Biochemist: This site on a bacterial HIT domain-containing protein mixes greasy side chains, charged groups and stretches of loop backbone. How does a 70-residue minibinder cover the nonpolar parts without stranding polar groups away from water?

The target sequence is: MTTIFGKIIKRELPADIVYEDDHIIAIKDIAPLAPVHILIMPKKEIKNIQSVKPEDLPLLQEIFAVAQKLAEEHDVEESYRLLTNNGTEAGQTIFHLHFHLIGGERLGPMA

The starting binder is: QDRPDFTPEERRRADAIVRAALAAGGPLTDRDRAAFYIVALSLDDPLLDRIYRALLKDDKDELRRILASQ

Computed backbone of the complex, before any changes:
Amino acid sequence: MTTIFGKIIKRELPADIVYEDDHIIAIKDIAPLAPVHILIMPKKEIKNIQSVKPEDLPLLQEIFAVAQKLAEEHDVEESYRLLTNNGTEAGQTIFHLHFHLIGGERLGPMA
Amino acid sequence: QDRPDFTPEERRRADAIVRAALAAGGPLTDRDRAAFYIVALSLDDPLLDRIYRALLKDDKDELRRILASQ
Repeated sequence: MTTIFGKIIKRELPADIVYEDDHIIAIKDIAPLAPVHILIMPKKEIKNIQSVKPEDLPLLQEIFAVAQKLAEEHDVEESYRLLTNNGTEAGQTIFHLHFHLIGGERLGPMA
Repeated sequence: QDRPDFTPEERRRADAIVRAALAAGGPLTDRDRAAFYIVALSLDDPLLDRIYRALLKDDKDELRRILASQ
């Protein structure tokens, strides 16, 4: 079933898109945990990080490059957290692989 | 596909925050939007989509309508 992220990629739902190319899209989180909170994801429907297959690993390389670019653009390159949740017990709420780029203030404990 | 279960405490806190946000004047805060999202994840997909759209527009009247139907 199509997720909210799938609908945003297809332009069926709006979002504040801060980066987009043929393979990757990044949007602002509507409920940010810090002054900078961006979600970076592949356009391809991959459930979560554990579902990534070897042929899809280049997408992770692209995501990390986009994360560095956005961190510089949003003035958080010196201090940010980049994370992805795998499974509901770890806090995954939308089952379309995405990475959180979080920064712009002192962040709380890891867990 | 299962959705996450929030603890009773998380749900009570989210419910209190959304109730206060709808009673207050002015725009939604980031804390308000996070609480609304927690509530939205416990609802059907069409209502989740409606809440998401309403949050983007800071549309408190629509949020009131959605929650009143629950």

Structural biologist: We can compare mutations one at a time against the reference, meaning the best design so far. Every structure and every effect on binding here is a computer prediction, not a measurement.

Biochemist: The first round is Leu56Phe, in the binder's third helix.

Structural biologist: It is predicted to boost binding greatly and becomes the reference. Leucine lies against target Pro14 and Ile30. Phenylalanine gives up Ile30 but extends along target Pro14, Ala15 and Asp16, while binder Tyr52 gains contact with that proline too. A broad, flat ring probably covers this loop better.

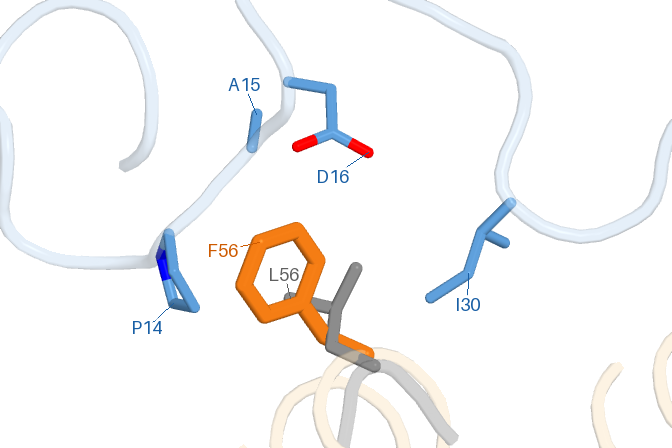
Leu56Phe beside target Pro14, Ala15, Asp16 and Ile30, with the old side chain gray, the new one orange and target residues blue. Here and below, any dashes link polar atoms that lie close in one sampled model; the text follows the consensus of the predictions, so the two can differ.

Biochemist: What about Asp30Ser, in the second helix?

Structural biologist: It comes out far ahead in the prediction and is carried forward with Phe56. Both side chains rest on target Pro32, but serine adds a hydrogen bond to its backbone. A small, neutral hydroxyl may fit where a carboxylate is costly to strip of water.

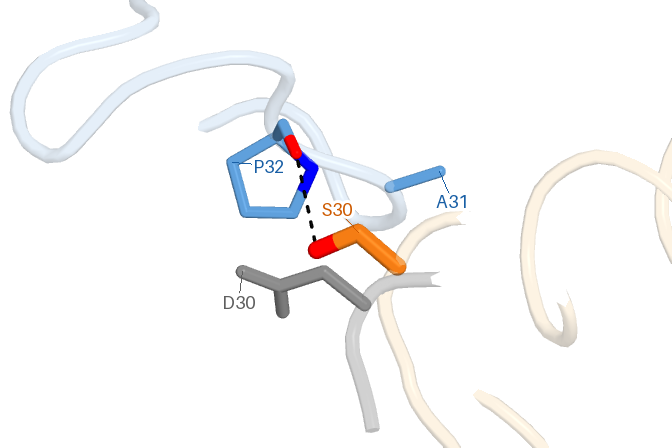
Asp30Ser beside target Ala31 and Pro32.

Biochemist: And Tyr52Asp, in the third helix?

Structural biologist: That variant is far less likely to bind, by the model. Tyrosine nestles among target Ile4, Leu13, Pro14 and Ile30 and hydrogen bonds to the Pro14 backbone. With aspartate, the binder cannot be placed reliably. Presumably a short, charged group cannot fill this nonpolar patch.

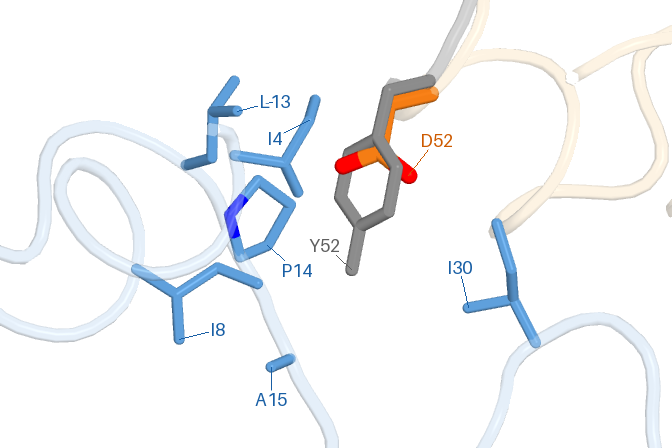
Tyr52Asp laid onto the earlier pose, with target Ile4, Leu13, Pro14 and Ile30.

Biochemist: How does Phe56Lys fare?

Structural biologist: It is predicted to diminish binding sharply. Lysine keeps contact with target Pro14 and Ala15, reaches Ile30 and forms a salt bridge with Asp16, while binder Ser30 picks up target Ala31. These gains apparently cannot replace the ring, perhaps because an exposed ion pair competes with water and a flexible chain is costly to hold still.

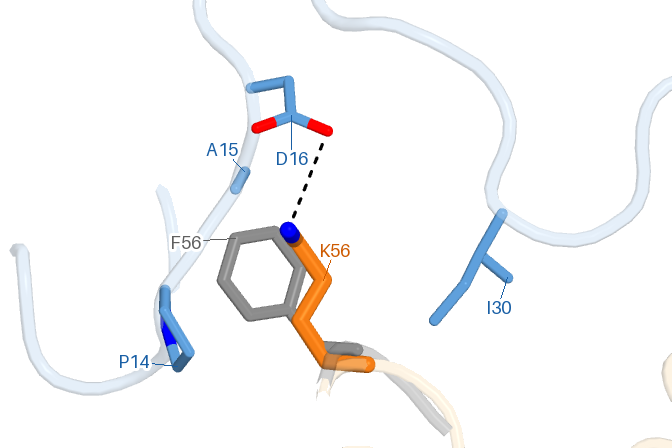
Phe56Lys beside target Pro14, Ala15, Asp16 and Ile30.

Biochemist: What does Asp2Leu do, in the binder's opening loop?

Structural biologist: It comes out about level in the prediction, so the reference stands. Aspartate forms a salt bridge with target Lys47 and leans on Phe95, whereas leucine keeps only the Phe95 contact. That ion pair seems to contribute little.

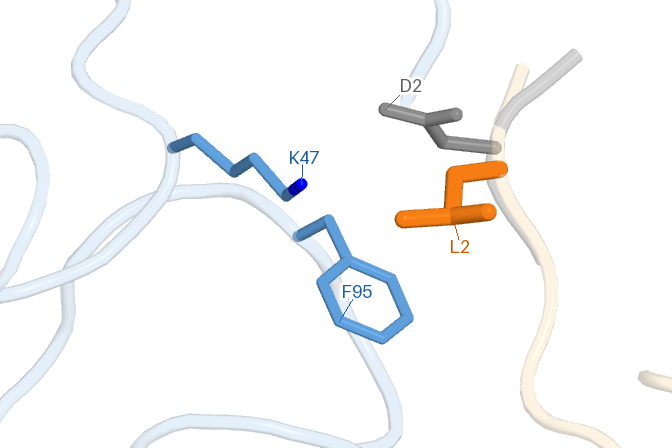
Asp2Leu beside target Lys47 and Phe95.

Biochemist: And Asp2Thr at the same position?

Structural biologist: Predicted binding is essentially unchanged, and aspartate stays. Threonine loses the bridge to target Lys47 and only grazes Phe95, suggesting that neither contact matters much.

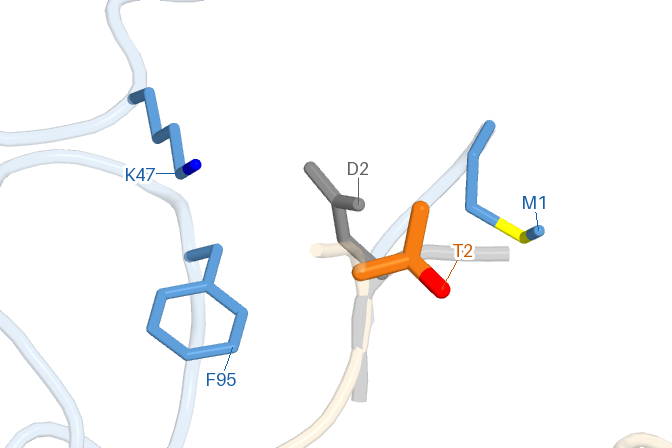
Asp2Thr beside target Met1, Lys47 and Phe95.

Biochemist: What happens with Arg53Gly, in the third helix?

Structural biologist: The design is less likely to bind, by the model. Arginine hydrogen bonds to the backbone of target Glu12 and lies against Leu13, while glycine makes no lasting contact. Losing both interactions could explain it, and glycine also tends to loosen helices.

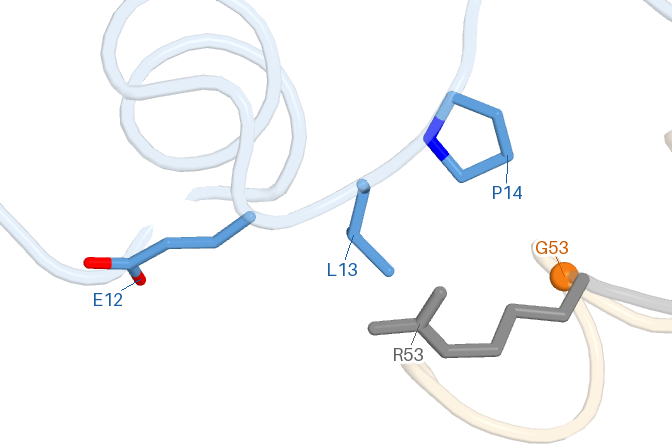
Arg53Gly beside target Glu12, Leu13 and Pro14.

Biochemist: How about Phe56Asn?

Structural biologist: It comes out far behind in the prediction. Asparagine meets only target Ile30, leaving the stretch from Pro14 to Asp16 that phenylalanine covers. With leucine and lysine also trailing, the likely preference is for a broad aromatic surface.

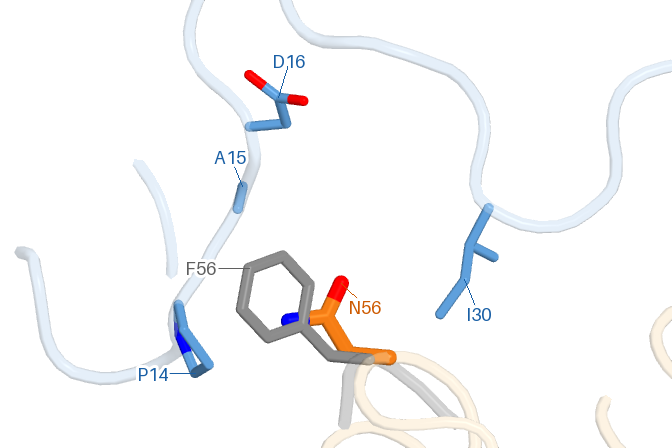
Phe56Asn beside target Pro14, Ala15, Asp16 and Ile30.

Biochemist: The next round is Arg3Trp, in the opening loop.

Structural biologist: This mutation is predicted to diminish binding. Arginine just brushes target Phe95, and tryptophan skims Thr93, Ile94 and Phe95 without settling against any of them. Such faint contacts do not explain the decline.

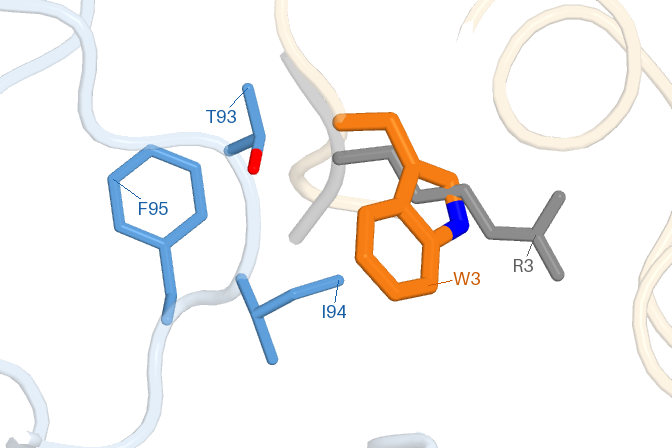
Arg3Trp beside target Thr93, Ile94 and Phe95.

Biochemist: And Leu41Arg, in the second helix?

Structural biologist: By the model, it is much less likely to bind. Leucine lightly touches target Thr93 and Ile94. Arginine makes only glancing contact with those and with target Thr88, Gln92 and Phe95. The binder shifts, its Asp2 leaving target Phe95 and its Pro4 leaving target Thr93. A long, charged side chain may be hard to accommodate against this partly nonpolar loop.

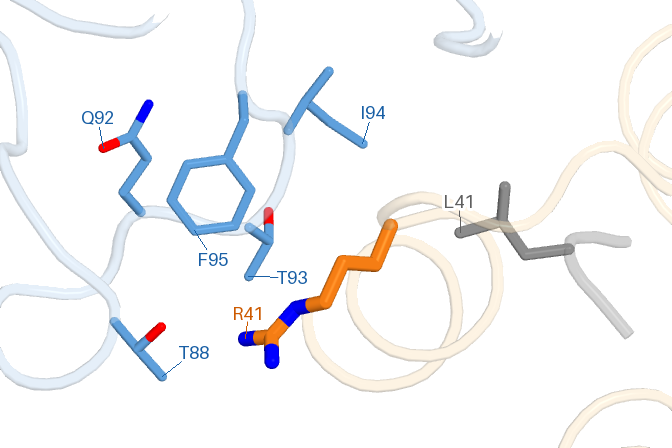
Leu41Arg with the old binder laid onto the new pose, near target Thr88, Gln92, Thr93, Ile94 and Phe95.

Biochemist: What of Asp45Ser, in the third helix?

Structural biologist: It falls far behind in the prediction. Aspartate sits at the fringe of target Thr2 and Lys7, and serine retains only a faint touch on Lys7. Elsewhere, binder Arg33 loses its hydrogen bond to the backbone of target Ile30. The direct contacts seem too slight for such an effect, but attraction to the lysine's positive charge may help position the binder.

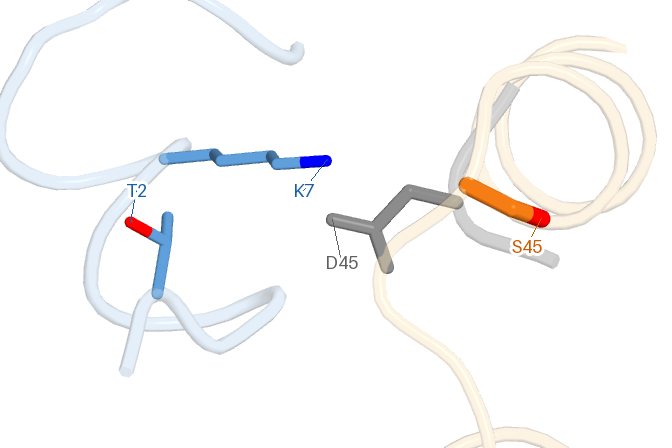
Asp45Ser beside target Thr2 and Lys7.

Biochemist: One helical turn along, what does Asp49Arg do?

Structural biologist: It is predicted to diminish binding greatly. Aspartate contacts target Lys7 and Leu13 and forms a salt bridge with the lysine. The arginine variant has no dependable predicted arrangement, plausibly because reversing the charge turns attraction into repulsion.

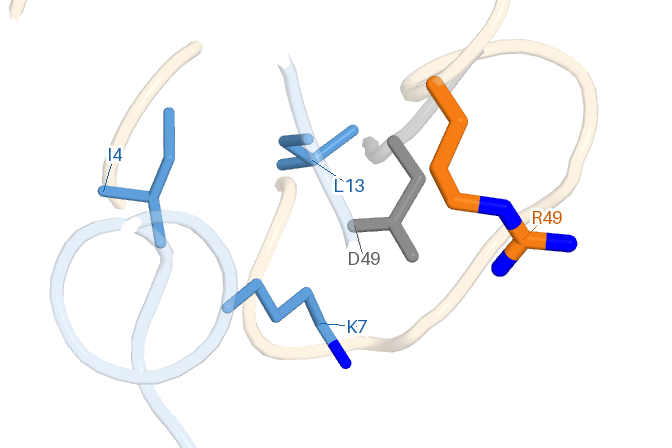
Asp49Arg beside target Ile4, Lys7 and Leu13.

Biochemist: And Asp2Asn?

Structural biologist: It is about as likely to bind as the reference, by the model, and is not kept. Asparagine drops the bridge to target Lys47 and merely brushes Met1, Thr2, Thr3 and Phe95. As with leucine and threonine, the position appears tolerant.

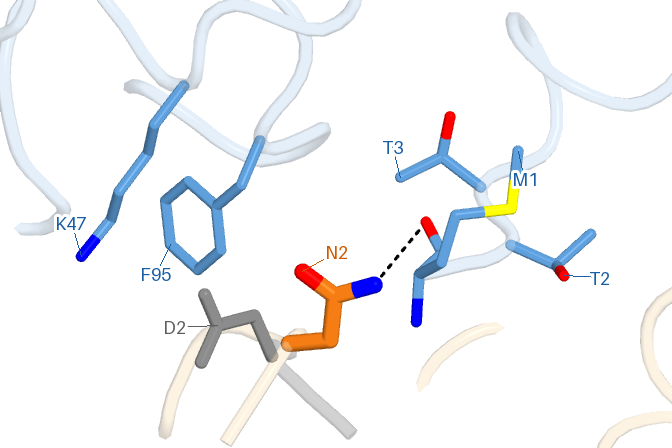
Asp2Asn beside target Met1, Thr2, Thr3, Lys47 and Phe95.

Biochemist: How does Ser30Ile compare?

Structural biologist: It comes out far behind in the prediction. Serine fits against target Pro32 and bonds to its backbone, whereas isoleucine leaves the binder's placement uncertain. Its branched side chain cannot make that hydrogen bond and may be too bulky.

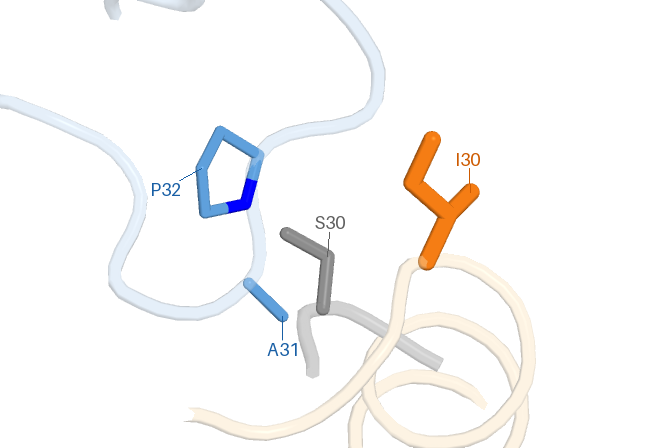
Ser30Ile laid onto the earlier pose, with target Ala31 and Pro32.

Biochemist: What about Tyr52Val?

Structural biologist: The model makes it far less likely to bind. No trustworthy complex emerges to compare with tyrosine's hold on target Ile4, Leu13, Pro14 and Ile30. Valine is nonpolar yet suffers as aspartate does, so the position probably needs the ring's reach, its hydrogen bond to the target backbone, or both.

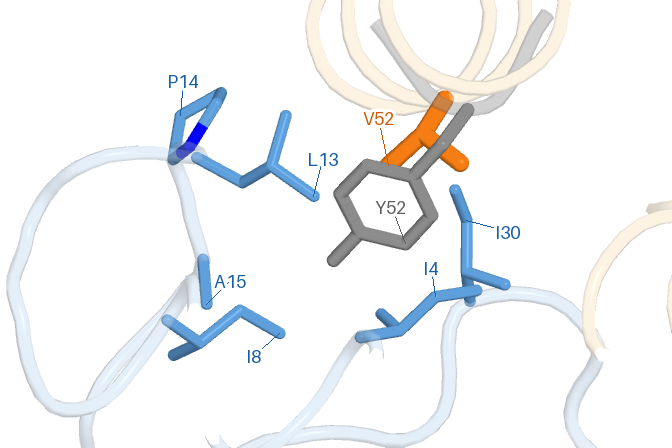
Tyr52Val beside target Ile4, Leu13, Pro14 and Ile30.

Biochemist: And Ala34Asp, in the second helix?

Structural biologist: It is predicted to diminish binding steeply. Alanine just reaches target Ala31, and aspartate finds no consistent partner. Binder Pro4 also loses target Thr93, and binder Arg33 loses its backbone hydrogen bond to target Ile30. A larger, charged group here may disturb how the helix sits.

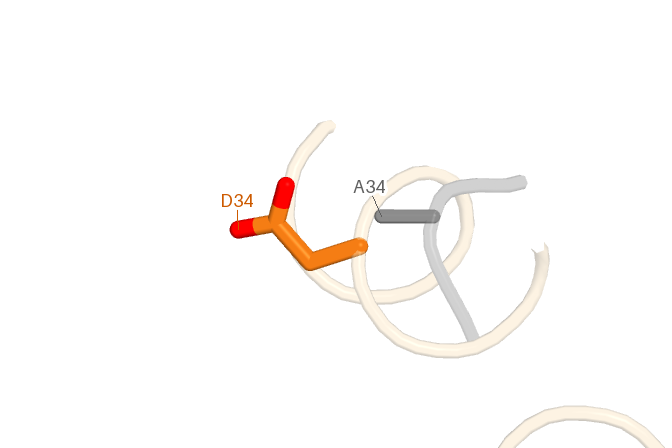
Ala34Asp with the old binder laid onto the new pose and no target residue close enough to draw.

Biochemist: What does Tyr37Met do, in that same helix?

Structural biologist: It is predicted to boost binding and joins Phe56 and Ser30 in the reference. Tyrosine contacts target Ile30 and Ile94, while methionine keeps only Ile30. The contacts alone do not explain the gain, though a slimmer, flexible side chain might let the surfaces fit more comfortably.

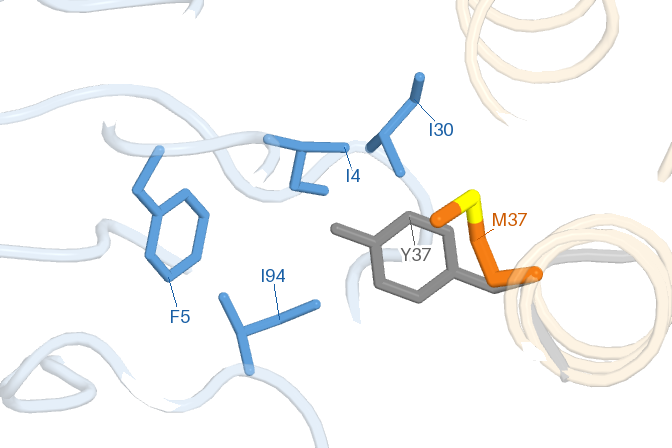
Tyr37Met beside target Ile4, Phe5, Ile30 and Ile94.

Biochemist: On that background, how does Ser30Leu fare?

Structural biologist: It comes out far behind in the prediction. Leucine loses serine's hold on target Pro32 and makes no stable contact of its own. The binder shifts, separating its Phe6 from target Thr93 and its Leu41 from target Ile94. Together with aspartate and isoleucine, this points to a need for a small hydrogen bond donor.

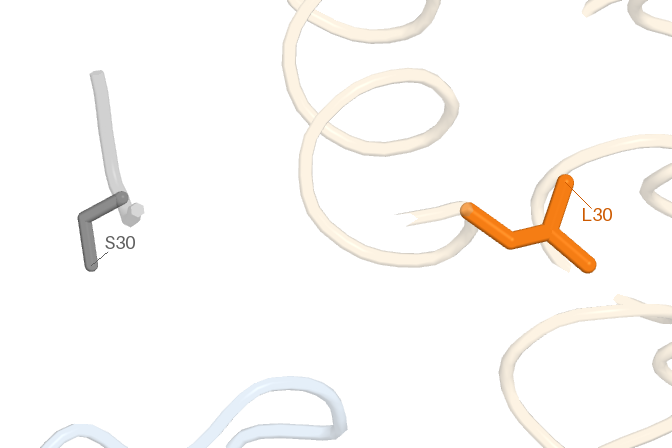
Ser30Leu with the old binder laid onto the new pose and no target residue close enough to draw.

Biochemist: Which design is best overall?

Structural biologist: The one carrying Leu56Phe, Asp30Ser and Tyr37Met. By the model, it is far more likely to bind than the start, and its interface is predicted with confidence.

Its sequence is: QDRPDFTPEERRRADAIVRAALAAGGPLTSRDRAAFMIVALSLDDPLLDRIYRALFKDDKDELRRILASQ

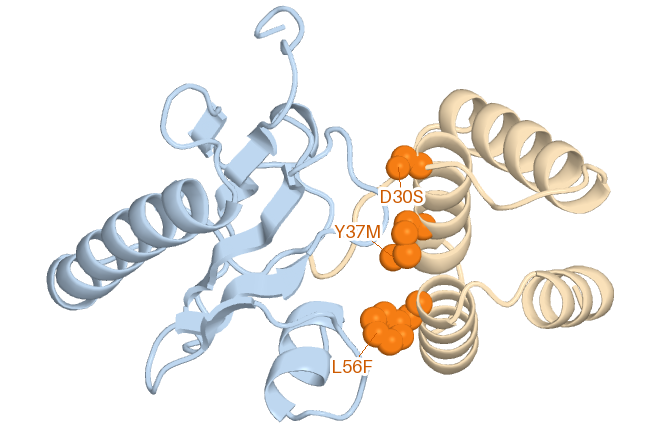
The whole final complex, with the target pale blue, the binder pale orange and side chains that differ from the start as orange spheres.

Biochemist: So what does this target want from a binder?

Structural biologist: On the binder's third helix, the predictions favor two aromatics: Tyr52 in the patch formed by target Ile4, Leu13, Pro14 and Ile30, and Phe56 along the target loop from Pro14 to Asp16. They also favor acidic binder residues at 45 and 49, both paired with target Lys7 in the final complex, and binder Arg53 reaching the backbone of target Glu12. Binder Leu48 and Leu55 add nonpolar contacts, though no round tests them.

On the second helix, they favor a small serine at 30 against target Pro32, alanine over aspartate at 34, methionine over tyrosine at 37 against target Ile30, and leucine at 41 against target Ile94. Binder Arg33, also untested, supplies another hydrogen bond to the target backbone. In the opening loop, position 2 tolerates varied side chains, while tryptophan at 3 is disfavored.

The predictions argue against bulk at binder position 30, small or nonaromatic replacements at 52 and 56, glycine at 53, new charges at 34 or 41, and removing either negative charge facing target Lys7.